Biochemist: Which surface of the target, an ASCH domain-containing protein, does this three-helix minibinder cover?

Target: MLAWHYTTGRKFQHISASGMLIPGGIGAESTGTPVLWFSRNQHWEQTAGDECNEAGQPVRRLTMRETYVASGGLVRYGCDVKRLYVGEVLRRKAQMTDEAWAALYAAGKLQQAYPAAWCGSVDSLPIDGLVVHVLSESFKWQSFEVG

Starting binder: SEPEEDEWFKAIARERTKGRPFDAAFFEKFRRELEEIDEKITDVAERERALLRLFFRFFRDLADFLRARARADAARR

Co-folded model of the target and the binder:
């Protein structure tokens, strides 16, 4: 079964240039060991949407469609779930406290995500050998092929 | 968060492409085009349409670029 790292066209450009998926790069600092997050949801991961954080505006998570138009499309990288950690094992590998894990899980549920589908790596992954999909204008995931 | 994330990804990309300068030029071209859209188009809907056109063209150009590089690498062997 494939789990997916959901991301955007803007990030796809940088990932393509670097050749790597890198654990945690959001903001200046993260708690615990950064995680490269995947989801077993085969359509979208709601927490992968952009945040609207402009001065004078409330912070909110953009929808899938809003993120698609704002950030140059959507992309996902597919990896066998057997290469990833889940649940308590992931929490321990990421050196997260029970409190931090519970807070993350609760935040995901508030955003209508499904945290039980979450999995991850604490190591960077080369994109060579990963499945790559690009979301079409008809909102269907299509293979990105290199001939 | 976007400017900080963008600078972080740029630093990673520069480090990863140090031995392949033509890769850096290819990606820098698209990065500059992206910056022009962000700087010059103030209407949100117009900017969003321009951004999508750029990234769909980027998907095509990247596939062509990688195929051409793979052929060149194979020919040198």
């Amino acid at each position: 079964m494939l789990a997916w790292h959901y991301t955007t066209g803007r990030k796809f450009q940088h990932i393509s240039a670097s050749g790597m998926l890198i654990p945690g790069g959001i903001g200046a600092e993260s708690t615990g060991t950064p995680v490269l997050w995947f989801s077993r949801n085969q359509h979208w991961e709601q927490t992968a949407g952009d945040e609207c954080n402009e001065a004078g505006q409330p912070v909110r998570r953009l929808t899938m469609r809003e993120t698609y138009v704002a950030s140059g499309g959507l992309v996902r990288y597919g990896c066998d779930v057997k290469r990833l950690y889940v649940g308590e094992v992931l929490r321990r590998k990421a050196q997260m406290t029970d409190e931090a894990w519970a807070a993350l899980y609760a935040a995901g549920k508030l955003q209508q995500a499904y945290p039980a589908a979450w999995c991850g790596s604490v190591d960077s992954l080369p994109i060579d050998g990963l499945v790559v999909h690009v979301l079409s204008e008809s909102f269907k995931w299509q293979s990105f092929e290199v001939g | 968060s976007e400017p900080e994330e963008d600078e972080w990804f740029k630093a990673i990309a520069r480090e990863r492409t140090k031995g392949r300068p033509f890769d850096a030029a290819f990606f820098e071209k698209f990065r500059r085009e992206l910056e022009e859209i962000d700087e010059k188009i103030t209407d949100v809907a117009e900017r969003e349409r321009a951004l999508l056109r750029l990234f769909f063209r980027f998907f095509r150009d990247l596939a062509d670029f990688l195929r051409a590089r793979a052929r060149a690498d194979a020919a040198r062997r």

Structural biologist: It covers a helix near the target's N-terminus, the following loop, and a neighbouring, largely hydrophobic patch extending to the C-terminal tail. All structures and binding outcomes here are predictions from modelled complexes, not measurements.

Biochemist: In the binder's second helix, Leu34 only grazes target Arg10. Does mutating leucine 34 to serine cost any binding?

Structural biologist: Yes, predicted binding falls far below the starting design's. The mutant cannot be placed reliably on the target. With so little direct contact, the leucine may matter mainly for the binder's own packing.

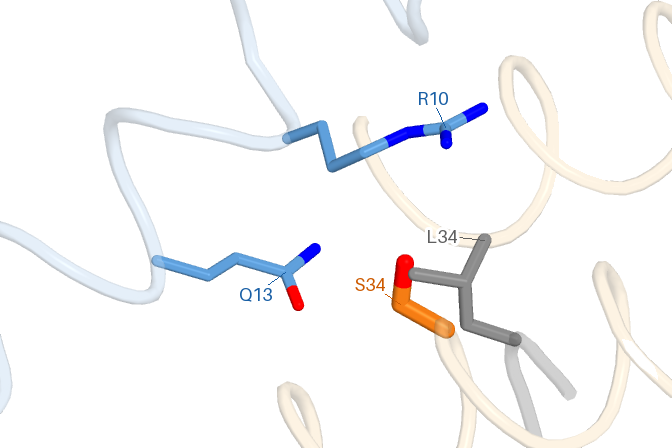
Leucine 34 to serine near target Arg10 and Gln13, with the old side chain gray, the new one orange and target residues blue. These views use one predicted model apiece and draw its polar contacts as dashes; the text counts only contacts that most of the models share.

Biochemist: Binder Phe9, in the first helix, rests against target His14. How is binding affected by phenylalanine 9 to tyrosine?

Structural biologist: Very positively, by prediction, making this the running best. The ring keeps target His14, adds Ile15 and Ile22, and hydrogen-bonds to the Ile22 backbone. The added hydroxyl probably anchors it to that loop.

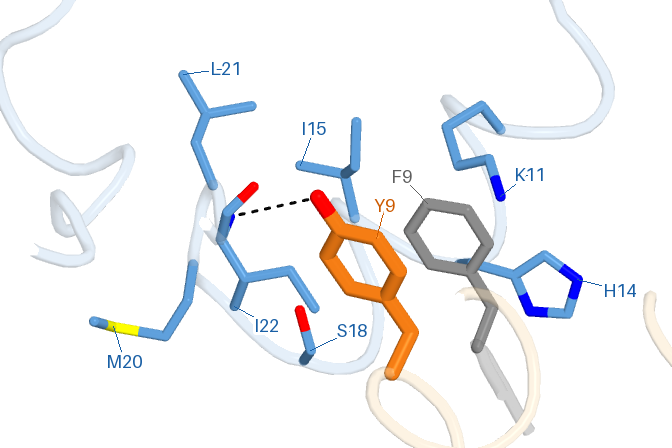
Phenylalanine 9 to tyrosine among target His14, Ile15 and Ile22.

Biochemist: Binder Ala63, in the third helix, touches target Phe144. What would you expect from alanine 63 to isoleucine?

Structural biologist: I expect much weaker binding than the running best. Isoleucine still meets target Phe144, but binder Phe59 trades target Val75 for Phe144. The bulkier, branched side chain may disturb the neighbouring packing.

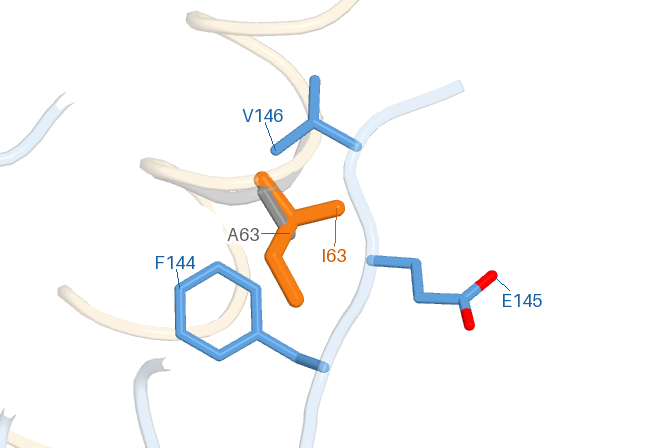
Alanine 63 to isoleucine beside target Phe144, Glu145 and Val146.

Biochemist: Ser1, at the binder's tip, just brushes target Lys11. Is serine 1 to glutamate likely to hurt the interaction?

Structural biologist: Yes, it is predicted to hurt badly. Glutamate finds no lasting partner, binder Arg16 loses target Gly19, and binder Phe56 loses target Tyr68 and Glu137. The local contacts don't explain those distant losses.

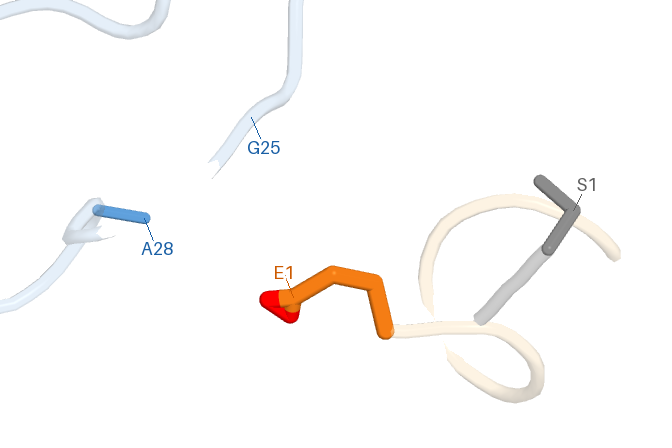
Serine 1 to glutamate with target Gly25 and Ala28, the old binder overlaid on the new pose.

Biochemist: Binder Phe59, in the third helix, lies against target Phe12, Val75 and Val134. Does phenylalanine 59 to leucine cost anything?

Structural biologist: No, it gains predicted binding and joins Tyr9 in the running best. Leucine touches target Phe12, Val134 and Phe144. Binder Phe55 leaves target Arg10 and gains Gly73, Val75 and Val134, while binder Phe56 loses target Tyr68. The smaller leucine may let the Phe55 ring settle into the hydrophobic patch.

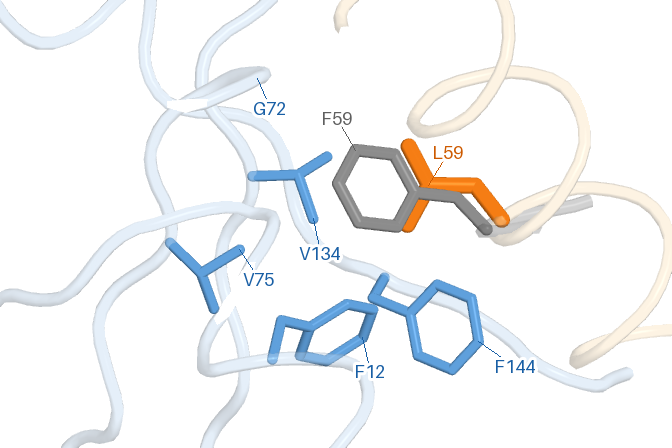
Phenylalanine 59 to leucine among target Phe12, Val75, Val134 and Phe144.

Biochemist: Binder Glu48, early in the third helix, contacts target Val69 and Ala70. How does glutamate 48 to threonine affect binding?

Structural biologist: Very negatively in the prediction, with no dependable bound arrangement. Threonine is shorter and less suited to helices, so it may lose reach or unsettle this one.

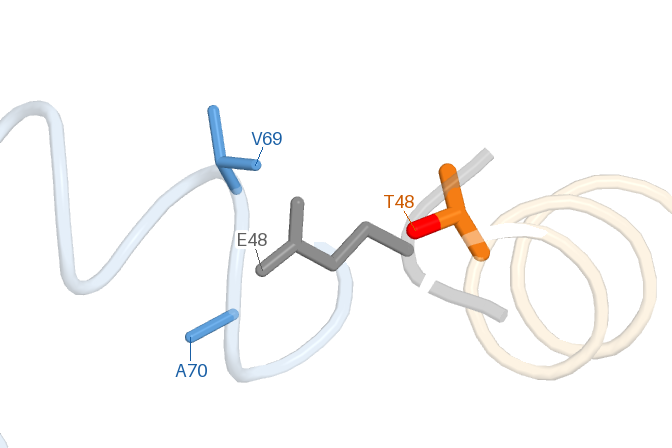
Glutamate 48 to threonine near target Val69 and Ala70, the mutant overlaid on the earlier pose.

Biochemist: Binder Ala11, in the first helix, has no consistent target contact. What should alanine 11 to serine do?

Structural biologist: Probably nothing: computed binding is about level, so alanine stays. Serine finds no steady partner either, suggesting this position lies outside the interface.

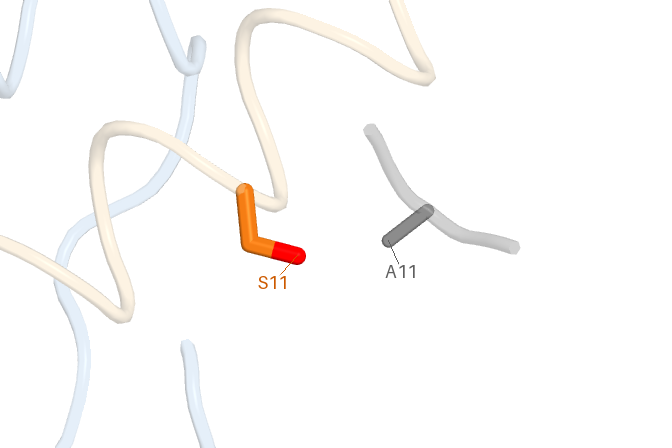
Alanine 11 to serine, the old binder overlaid on the new pose, with no target residue close enough to draw.

Biochemist: Binder Asp38, in the second helix, forms a salt bridge with target Arg10. Is aspartate 38 to isoleucine likely to hurt?

Structural biologist: Yes, the expected loss is large, and the mutant's placement becomes uncertain. Isoleucine cannot pair with the arginine's positive charge, which plausibly removes an anchor for this helix.

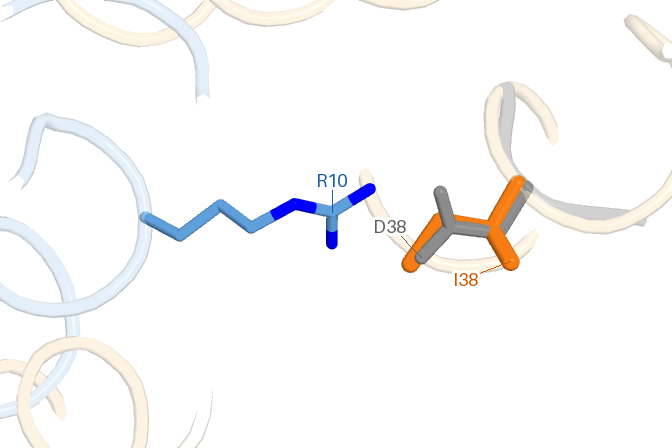
Aspartate 38 to isoleucine beside target Arg10, the mutant overlaid on the earlier pose.

Biochemist: Binder Phe55, in the third helix, now covers target Gly9, Gly72, Gly73, Val75 and Val134. Does phenylalanine 55 to valine cost binding?

Structural biologist: Yes, a great deal of predicted binding is lost, and no convincing complex emerges. Glycines leave backbone accessible to a broad, flat ring, and valine is probably too short to fill that space.

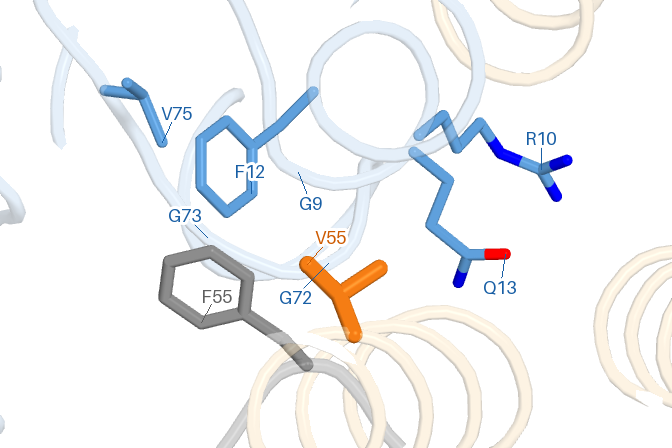
Phenylalanine 55 to valine near target Gly9, Gly72, Gly73 and Val75, the mutant overlaid on the earlier pose.

Biochemist: Binder Arg16, in the first helix, hydrogen-bonds to the backbone of target Ala17. How is binding affected by arginine 16 to isoleucine?

Structural biologist: It isn't, really, in the model, so the running best stands. Isoleucine touches target Ser18, which binder Ile12 releases. Binder Lys10 gains target His14, and binder Leu62 gains target Ser16, perhaps offsetting the lost bond.

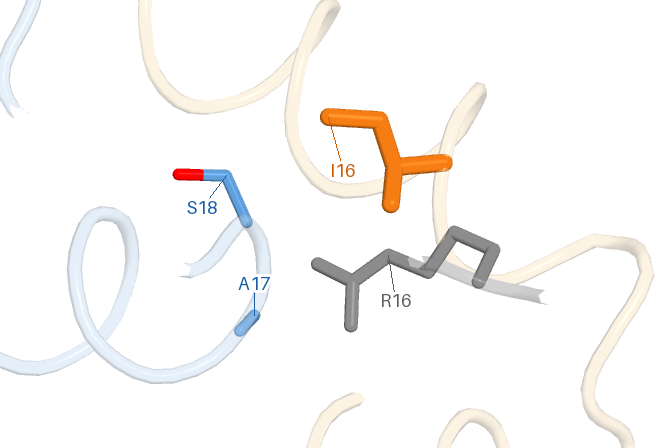
Arginine 16 to isoleucine near target Ala17 and Ser18, the old binder overlaid on the new pose.

Biochemist: Binder Phe30, in the second helix, hardly reaches target Gln13. What do you expect from phenylalanine 30 to serine?

Structural biologist: I expect little change, and it isn't carried forward. Serine hydrogen-bonds to target Gln13, and binder Phe55 picks up target Phe12. The new bond may merely replace one with water.

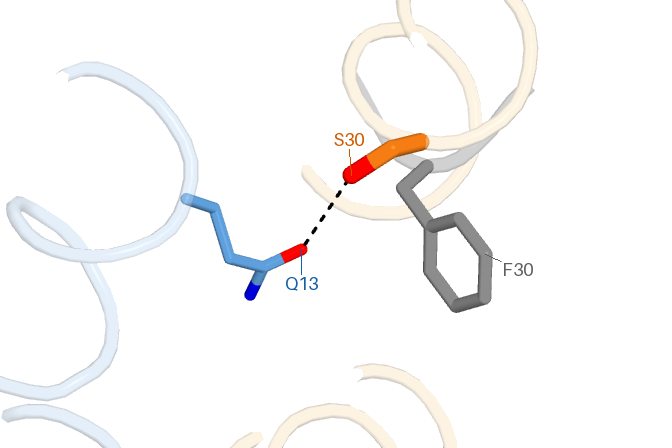
Phenylalanine 30 to serine beside target Gln13.

Biochemist: Back at binder Arg16 and its bond to target Ala17, is arginine 16 to glutamine likely to hurt?

Structural biologist: No, the predicted interaction stays about the same, and arginine is kept. Glutamine rests on target Ser18, while binder Lys10 and Leu62 again reach target His14 and Ser16, respectively. With isoleucine also tolerated, neither the charge nor the backbone bond seems essential.

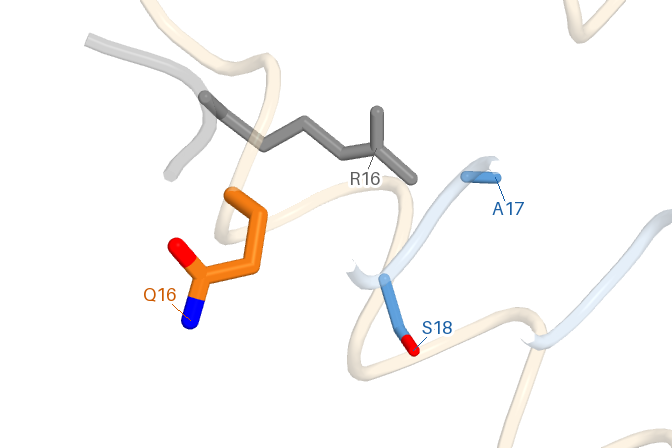
Arginine 16 to glutamine near target Ala17 and Ser18, the old binder overlaid on the new pose.

Biochemist: Binder Arg67, late in the third helix, leans on target Val146 and hydrogen-bonds to its backbone. Does arginine 67 to tryptophan cost anything?

Structural biologist: No cost; predicted binding holds, and arginine remains. Tryptophan lies against target Val146 and Gly147, while binder Arg16 loses its bond to target Ala17. Extra packing may balance the lost hydrogen bonding.

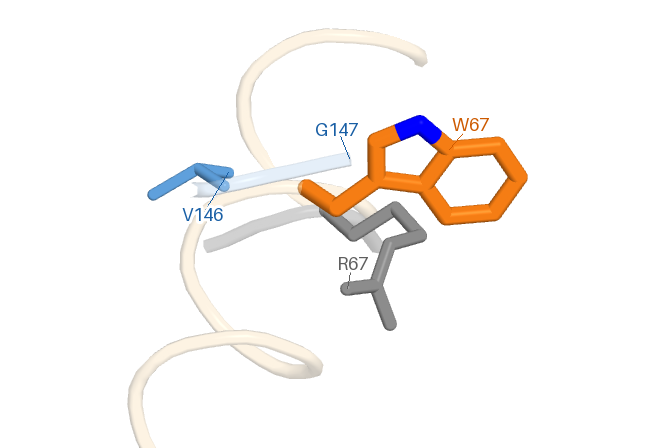
Arginine 67 to tryptophan beside target Val146 and Gly147.

Biochemist: Binder Trp8, in the first helix, sits against target Ile22. How is binding affected by tryptophan 8 to histidine?

Structural biologist: Hardly at all, as modelled, leaving the running best unchanged. Histidine keeps target Ile22, so a smaller ring apparently suffices. Binder Lys10 gains target His14, and binder Arg16 shifts its backbone bond from target Ala17 to Ser18 and touches Met20.

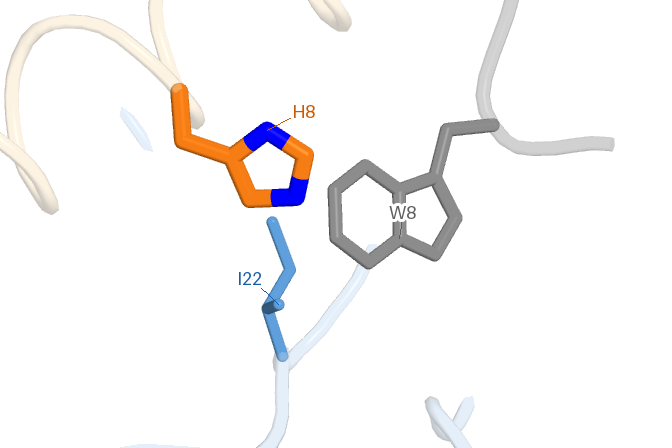
Tryptophan 8 to histidine beside target Ile22, the old binder overlaid on the new pose.

Biochemist: At that same contact with target Ile22, what would you expect from tryptophan 8 to tyrosine?

Structural biologist: Probably nothing; computed binding is similar, and the mutation isn't retained. Tyrosine touches target Ile22 and Ile26, with contacts also shifting at binder Lys10, Arg16 and Leu62. Extra ring contact along this loop seems to add little.

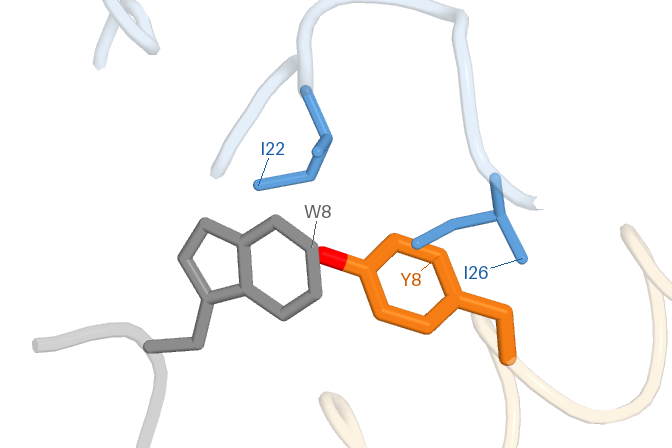
Tryptophan 8 to tyrosine near target Ile22 and Ile26, the old binder overlaid on the new pose.

Biochemist: Is tryptophan 8 to arginine, which puts a charged side chain beside target Ile22, likely to hurt?

Structural biologist: No, it is predicted to help, and this mutant becomes the running best. Arginine keeps target Ile22 and hydrogen-bonds to the Pro23 backbone. Binder Asp6 gains a salt bridge with target Lys11, binder Tyr9 reaches target Leu21, and binder Lys10 meets target His14. The long side chain probably preserves packing while its tip makes a bond that none of the three rings does.

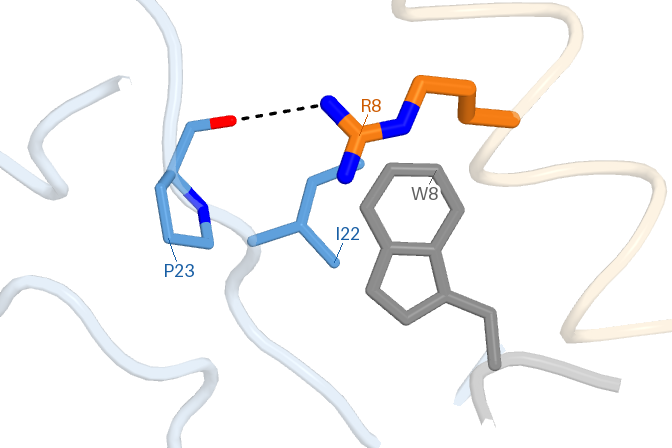
Tryptophan 8 to arginine near target Ile22 and Pro23, the old binder overlaid on the new pose.

Biochemist: Binder Tyr9 now contacts target His14, Ile15, Leu21 and Ile22, and bonds to the Ile22 backbone. Does tyrosine 9 to valine cost binding?

Structural biologist: Yes, predicted binding drops, so tyrosine stays. Valine touches only target His14. Binder Glu5 and Asp6 lose their salt bridges to target Lys11, and Asp6 also leaves target His14. Lacking tyrosine's reach and hydroxyl, valine probably loosens the first helix's hold.

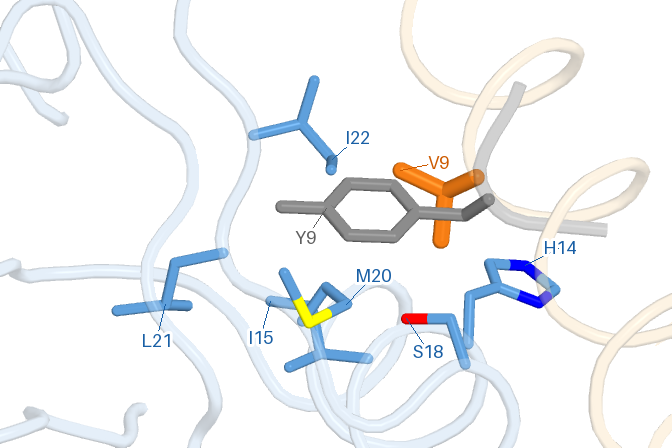
Tyrosine 9 to valine among target His14, Ile15, Leu21 and Ile22.

Biochemist: Which design is best overall?

Structural biologist: The one combining phenylalanine 9 to tyrosine, phenylalanine 59 to leucine and tryptophan 8 to arginine. Its predicted binding is far better than the starting design's, and its interface is confidently modelled.

Final binder: SEPEEDERYKAIARERTKGRPFDAAFFEKFRRELEEIDEKITDVAERERALLRLFFRFLRDLADFLRARARADAARR

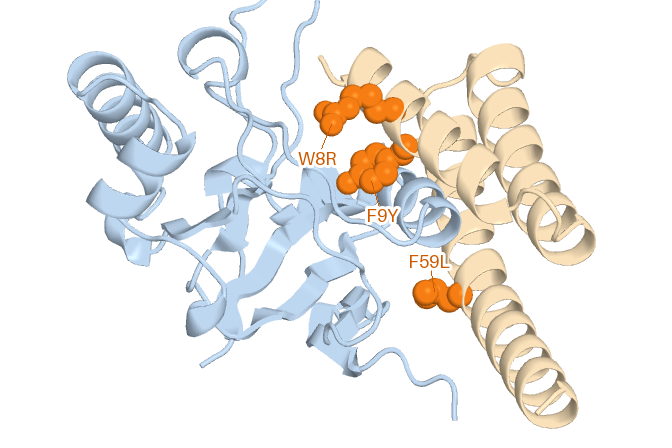
The whole final complex, target pale blue and binder pale orange, with side chains that differ from the start as orange spheres.

Biochemist: So what does this target want from a binder?

Structural biologist: In the binder's first helix, the predictions favor side chains that both pack and hydrogen-bond to exposed loop backbone: Tyr9 at target Ile22, and Arg8 at target Ile22 and Pro23. In the second, they favor acidic Asp38 opposite target Arg10, with hydrophobic Leu34 alongside. In the third, they favor aromatic Phe55 over the target's glycines and valines, the smaller Leu59 beside it, and compact Ala63 against target Phe144.

They argue against serine at binder position 34, isoleucine at 38 or 63, threonine at 48, valine at 9 or 55 and, for unclear reasons, glutamate at 1. Binder positions 11, 16, 30 and 67 tolerate the mutations tried, without predicted gain.